# Binder variants against mouse cysteine-rich secretory protein 3

The target was mouse cysteine-rich secretory protein 3. Its site consisted of an exposed β-strand edge flanked by loops and helices.

Target sequence: QDNSQENSLEKLSTSKKSVQEEIVSKHNQLRRKVSPSGSDLLNMEWNYDAQVNAQQRADKCTFSHSPIELRTTNLKCGENLFMSSYLVPWSSVIQGWYNESKGLIFGVGPKQNVSVVGHHTQVVWKSNLQVACGVAECPENPLRYFYVCRYCPVLNYSGHYPSRPYLAYTARAPCASCPDRCEDGLCTKSCQYKDMSFWCKRLEYVCKHPGLKKRCLATCQC

The binder was an 81-residue miniprotein.

Starting sequence: MSESKYYLNLSLPGKDGGYARMIIYIGAESEEERQFAIEGIERVLRKWDDFKEMVKDYLSEEQLQKIRERLKRILEKLKSQ

Folding the sequences together gives this model.
Amino acid sequence: QDNSQENSLEKLSTSKKSVQEEIVSKHNQLRRKVSPSGSDLLNMEWNYDAQVNAQQRADKCTFSHSPIELRTTNLKCGENLFMSSYLVPWSSVIQGWYNESKGLIFGVGPKQNVSVVGHHTQVVWKSNLQVACGVAECPENPLRYFYVCRYCPVLNYSGHYPSRPYLAYTARAPCASCPDRCEDGLCTKSCQYKDMSFWCKRLEYVCKHPGLKKRCLATCQC
Amino acid sequence: MSESKYYLNLSLPGKDGGYARMIIYIGAESEEERQFAIEGIERVLRKWDDFKEMVKDYLSEEQLQKIRERLKRILEKLKSQ
Repeated sequence: QDNSQENSLEKLSTSKKSVQEEIVSKHNQLRRKVSPSGSDLLNMEWNYDAQVNAQQRADKCTFSHSPIELRTTNLKCGENLFMSSYLVPWSSVIQGWYNESKGLIFGVGPKQNVSVVGHHTQVVWKSNLQVACGVAECPENPLRYFYVCRYCPVLNYSGHYPSRPYLAYTARAPCASCPDRCEDGLCTKSCQYKDMSFWCKRLEYVCKHPGLKKRCLATCQC
Repeated sequence: MSESKYYLNLSLPGKDGGYARMIIYIGAESEEERQFAIEGIERVLRKWDDFKEMVKDYLSEEQLQKIRERLKRILEKLKSQ
């Protein structure tokens, strides 16, 4: 068996379903572990629509963040970047992003109050729903490998800065905000649709009729 | 920042607070990959001006000099073993 395959970029390719599952599983594992426990963190899933875009971003090998326009497919997405001199497993990359809240820019000591920018917010933000990632070899760069993950939808800060970084989720028992939509301590996707008529939940065949279905989107799509 | 005798891990804060974060990992994970750690650190030190340009919006010159010193120390330890 060729040892180069165990260290190859191909082993980390996000076109492989097993790699996609590893990435999603690692994110959900970390979201289950938040301290204090959270009542309303969504179970994340892979974003197949953004997969090619995430890989194309990685292939550019540039370390400046993309403009928001280039990170938008069907949703606006944030991004996490990781550069390494050596191939790193996806689980380690994702762990590194999660641990960012513990890290300051070291080598110089503390910067001004980094907590003002919500440095742990992306991974634990309750409404994170989808992720798509890519990885590339960048032989011209000082760091050979470049990893990108896109998170959809983007974070939406509103109100005053101090009130937002520690309000990423509601600090209560797991799934307390979603008791009927709980999977192993994380909430399943909330319904983004609304029924327009009171009878939507009373008719069992409403979803088979196109005209009725569009009046009953919460009943039919959730 | 975290480190071991084989790597240096830098976390750079996101500029927009909610859109992006960056992590830079220089080195390798274990003794079996010691030569890759040496090569990776030497590459960053050899391409130091390129590295500085890459992170200029996130790190001060003082921070960069401390990072350079740490990379040299890790490299010396790796080569002496």

At the start, binder strand 2 paired with the target backbone from E79 to S85, while binder helix 1 covered the target loop around P142 and L143. All complexes were modelled, and every binding outcome was predicted from them rather than measured. Each mutant was made from the best design so far, called the parent.

## Strand 2 and the adjacent helix

The first mutant combined N9I, M22I and F36L. N9 had no steady contact, M22 lay against target F63, H65 and L81, and F36 against target Y86. Predicted binding paralleled that of the parent, which was kept. In a shifted pose, I22 met target M83 and L143, L36 grazed target Q5, and I9 stayed free. One hydrophobic patch had apparently been traded for another.

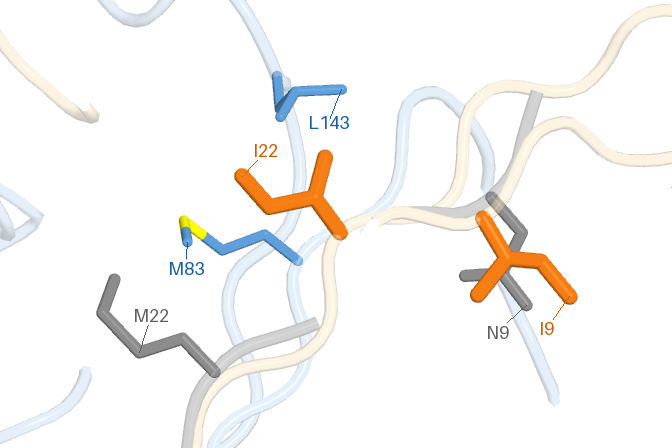
M22I and N9I near target M83 and L143, with the parent overlaid on the new pose (old side chains gray, new orange, target residues blue). Only one of the repeated predictions is pictured each time, with dashes for its possible hydrogen bonds; the text goes by what most predictions agree on, which may be fewer bonds.

D50K reversed the charge of a helix 1 residue resting on target P142. This form was predicted to grip just as tightly and was not retained. The pose shifted, and K50 kept that contact while hydrogen-bonding to the target E140 backbone, a bond perhaps worth little in competition with water.

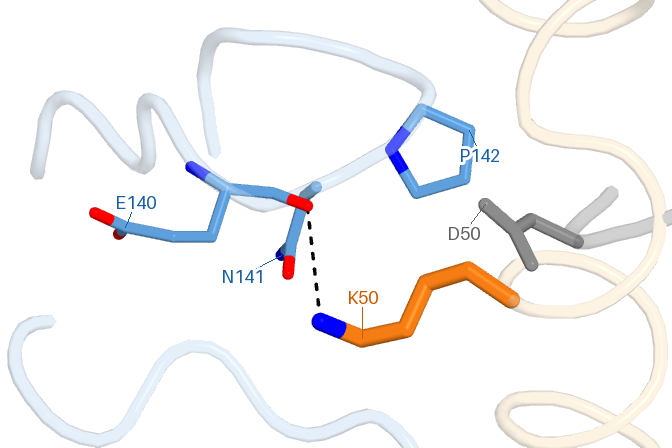
D50K beside target E140, N141 and P142.

S2L, N9Y, A20N and G40S came together. S2 and N9 lacked steady contacts, A20 touched target H65 and E79, and G40 grazed target S85. The substitutions left the computed hold looser. The binder shifted, with N20 hydrogen-bonding to target F63, H65 and H119, and S40 to target S85, while I24 lost target L143. The new bonds may not have repaid the cost of burying polar groups.

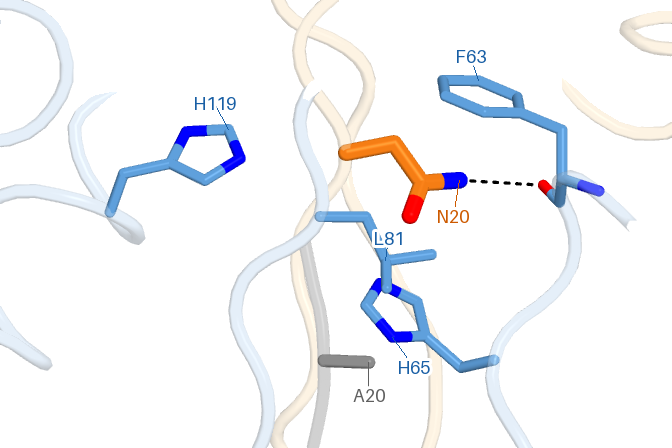
A20N among target F63, H65, L81 and H119, with the parent overlaid on the new pose.

## Along the paired strand

Next were G18P, Y25K and Q35K. G18 brushed target L155, Y25 lay on target F82, S84 and V88, and Q35 had no steady partner. So edited, the binder was expected to bind more strongly, and it became the parent. P18 settled against target L155 and Y161. K25 preserved the backbone pairing, lay along target F82 and Y86 and hydrogen-bonded to the latter, while K35 stayed free. Proline's rigidity or lysine's reach may have helped, but neither was isolated.

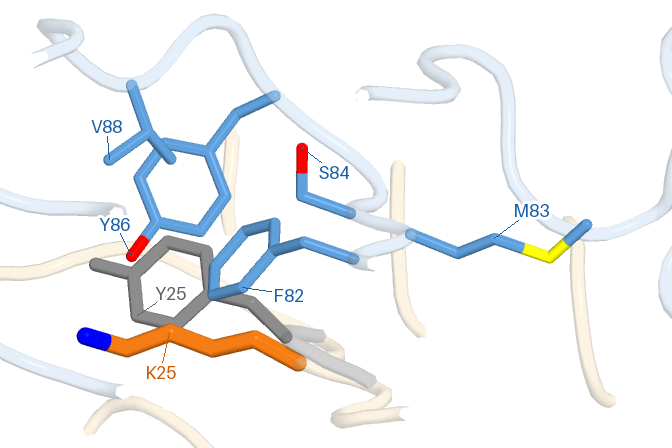
Y25K with target F82, M83, S84, Y86 and V88.

F36E replaced a helix 1 ring that now rested on target Q5. The mutant showed unchanged predicted binding and was set aside. E36 only skimmed target Y86, suggesting a peripheral position with no need for an aromatic group.

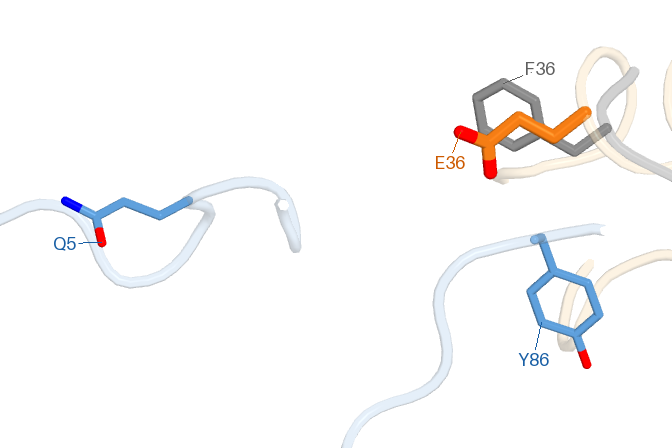
F36E near target Q5 and Y86.

P18S, Y19D, M22I and I23V all fell in strand 2. P18 had touched target L155 and Y161, and Y19 target V154 and Y161. M22 had met target F63, L81 and M83, and I23 target F82, W97 and H119. Modelled binding matched that of the parent, which stayed. S18 made only glancing contact, D19 formed a salt bridge with target R71, and I22 and V23 retained hydrophobic packing. Gains and losses plausibly cancelled.

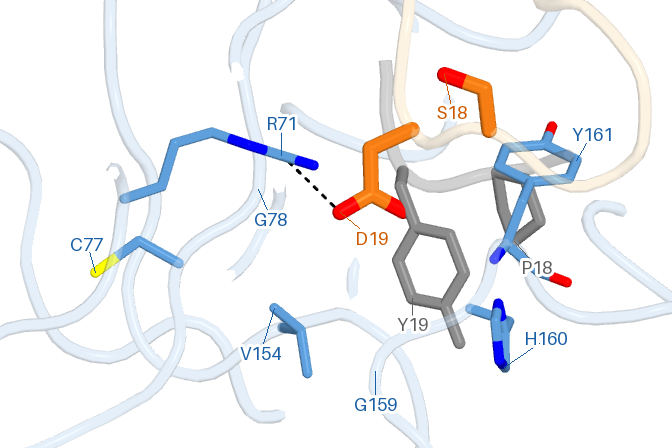
Y19D and P18S with target residues including R71, G78, V154 and Y161.

K25R changed the lysine lying along target F82 and Y86. This form was predicted to grip more tightly and was carried forward. R25 kept the packing and backbone pairing but hydrogen-bonded to target S92 instead of Y86. Arginine's longer reach and branched hydrogen-bonding head probably suited this pose.

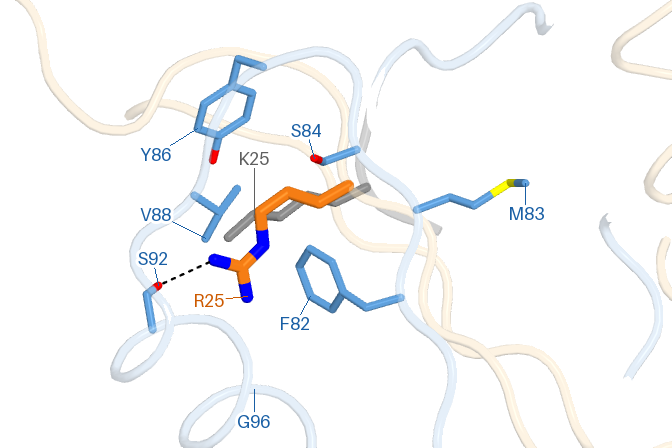
K25R with target residues including F82, Y86 and S92.

The next mutant joined M22I, I23V, R25K and F36E. M22 had contacted target F63, L81, M83 and F146, and I23 target F82 and W97. R25 had lain on target F82 and Y86, while F36 grazed target N7 and Y86. The combination left the predicted hold tighter and became the parent.

The strand had slid by two residues, a step that preserves which way its alternating side chains face. R21 took over backbone pairing with target L81 and M83, and V23 with target M83 and S85. I22 met target L143, and K25 and E36 both lay against target Y86. Each new residue had appeared before, so the gain likely arose from their combination in the new register.

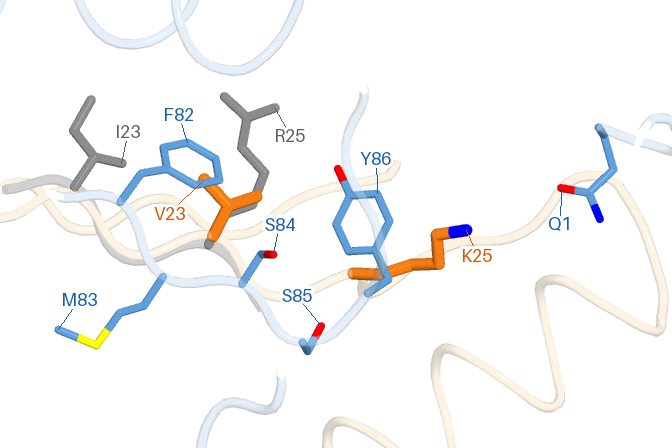
I23V and R25K along target F82 through Y86, with the parent overlaid on the new pose.

## The loops and helices flanking the strand

P13F, R21I and M54V followed. P13 had touched target V116, R21 target F82, G96 and W97, and M54 target F63, M83 and P142. With these substitutions the binder was expected to bind just as strongly, so the parent stood. F13 added target Y161, I21 kept the pairing and both aromatic neighbours, and V54 lost target P142. Position 21 seemed to depend more on backbone and packing than on charge.

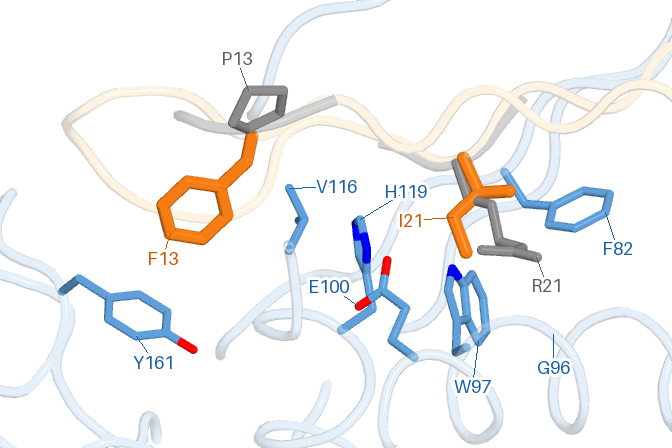
R21I and P13F with target residues including F82, W97, V116 and Y161.

Y19P, S30N and D50K were then combined. Y19 had lain on target F63 and L81, hydrogen-bonding to the former's backbone. S30 had no steady contact, and D50 touched target P142. The mutant showed probably poorer binding in the prediction. P19 moved to target G118 and H119, N30 stayed free, and K50 again bonded to target E140. Losing the tyrosine's contacts, or those of I24 with target L143, may have been costly.

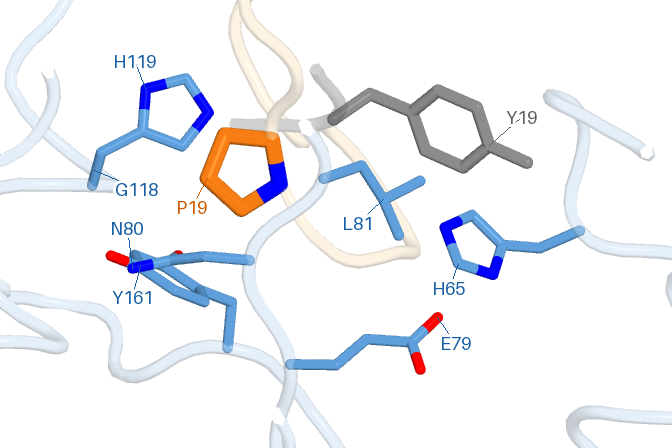
Y19P with target residues including L81, G118 and H119.

P18S and A20D were also tried with D50K. P18 had rested on target G118 and H119, A20 on target F63 and L81, and D50 on target P142. Predicted binding fell below the parent's. In a shifted pose, S18 had no steady partner and K50 bonded to target E140. D20 formed a salt bridge with target R71 but sat near target E79. That repulsion was a plausible cause, since the other substitutions had been tolerated in earlier parents.

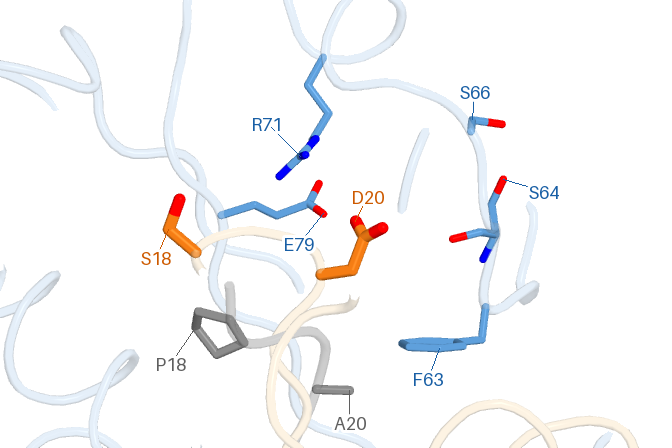
A20D and P18S near target F63, R71 and E79, with the parent overlaid on the new pose.

Another mutant carried Y19L, K25E and K47L. Y19 had contacted target F63 and L81, K25 target S85 and Y86, and K47 target E140 through P142. This form was predicted to grip far less tightly. It could not be placed reliably on the target, so no contacts were available to explain the loss.

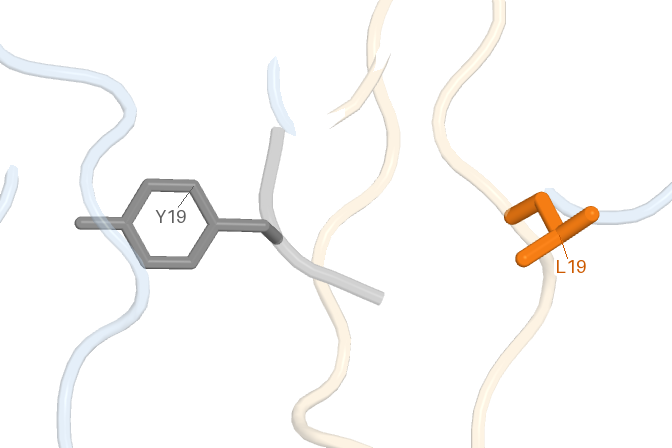
Y19L with the parent overlaid on the new pose and no target residue near enough to draw.

V44I enlarged a helix 1 residue that just reached target P142 and L143. It left the computed hold as it was, and the parent remained. I44 settled on target L143 while I24 lost that contact, apparently an even exchange.

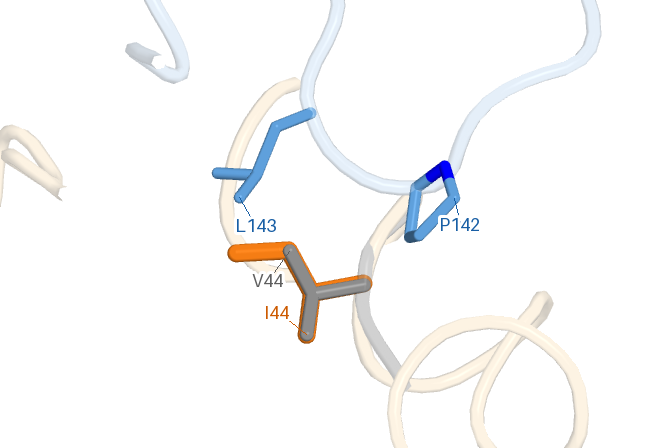
V44I beside target P142 and L143.

S11N, P18S, Y19L and A20L spanned strands 1 and 2. S11 had hydrogen-bonded to target E100 and touched target V116, P18 had met target G118 and H119, and Y19 and A20 had shared target F63 and L81. The edited binder was expected to bind about as strongly and was not adopted. N11 kept target V116, S18 bonded to target E79, L19 took over target G118 and H119, and L20 covered target F63 and L81 through M83. The leucines probably made up for the lost packing.

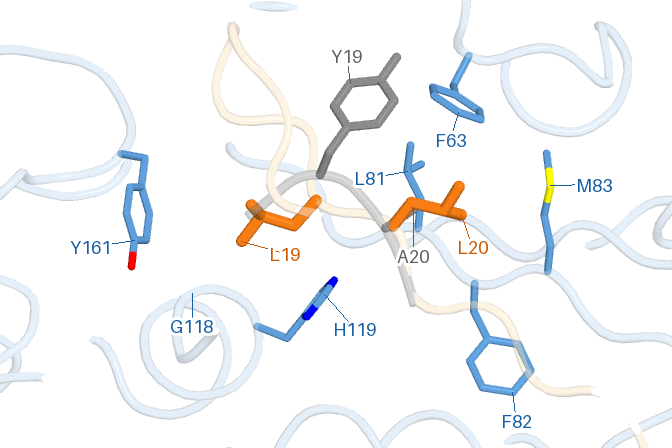
Y19L and A20L with target residues including F63, L81, M83 and H119.

P18Q, Y19L, I24T and G40S were made together. P18 and Y19 had the parent contacts just described, I24 lay on target L143, and G40 grazed target S85. The mutant showed far poorer predicted binding. Q18 hydrogen-bonded to target H65, S66 and E79, L19 met target G118 and H119, and S40 bonded to target S85. However, T24 scarcely reached target L143, and helix 1 lost contacts with target Y86, N141 and P142. Polarity at position 24 or crowding at 40 may have been responsible, though neither was tested alone.

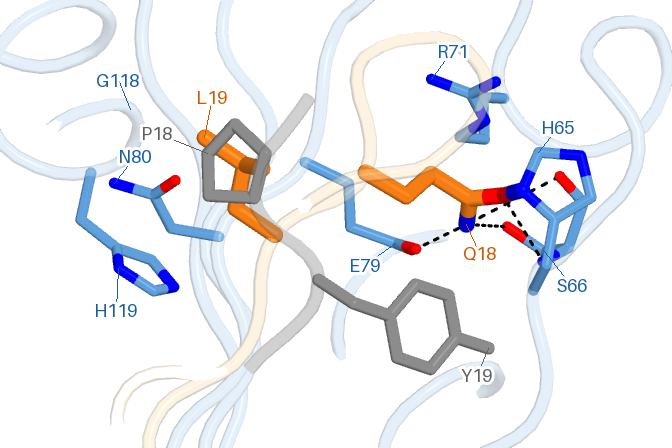
Y19L and P18Q with target residues including H65, S66, E79 and H119.

## The whole interface

The best design was the mutant made by M22I, I23V, R25K and F36E. It differed from the start by G18P, M22I, I23V, Y25K, Q35K and F36E, and its predicted binding was far better, with a confidently modelled interface.

Final sequence: MSESKYYLNLSLPGKDGPYARIVIKIGAESEEERKEAIEGIERVLRKWDDFKEMVKDYLSEEQLQKIRERLKRILEKLKSQ

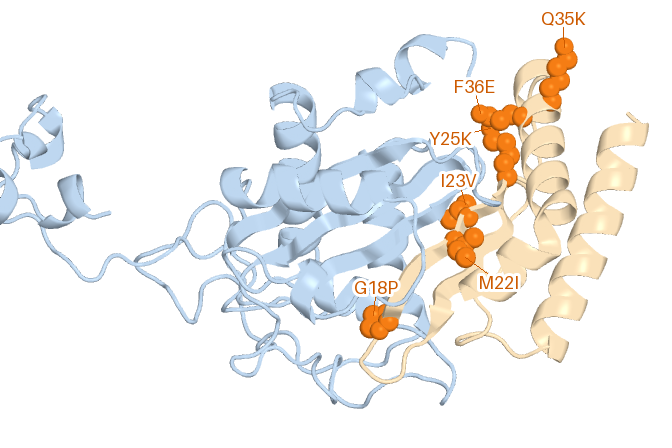
The final complex, with the target pale blue, the binder pale orange and side chains differing from the start as orange spheres.

The predictions favored a strand whose positions 21 and 23 paired with target L81, M83 and S85, with aliphatic surface against the target's aromatic residues. They favored proline at binder position 18, though serine was sometimes tolerated, nonpolar residues at 20, 22 and 24 facing target F63, L81 and L143, and a long basic residue at 25 beside target Y86. On helix 1, the long or aromatic side chains of R43, K47, F51 and M54 covered target P142, while positions 36, 44 and 50 accepted the single substitutions tried.

The predictions disfavored mutants with asparagine or aspartate at 20, threonine at 24, serine at 40, or both K25 and K47 replaced, although each warning came from combined substitutions. Extra hydrogen bonds generally seemed a poor exchange for hydrophobic packing.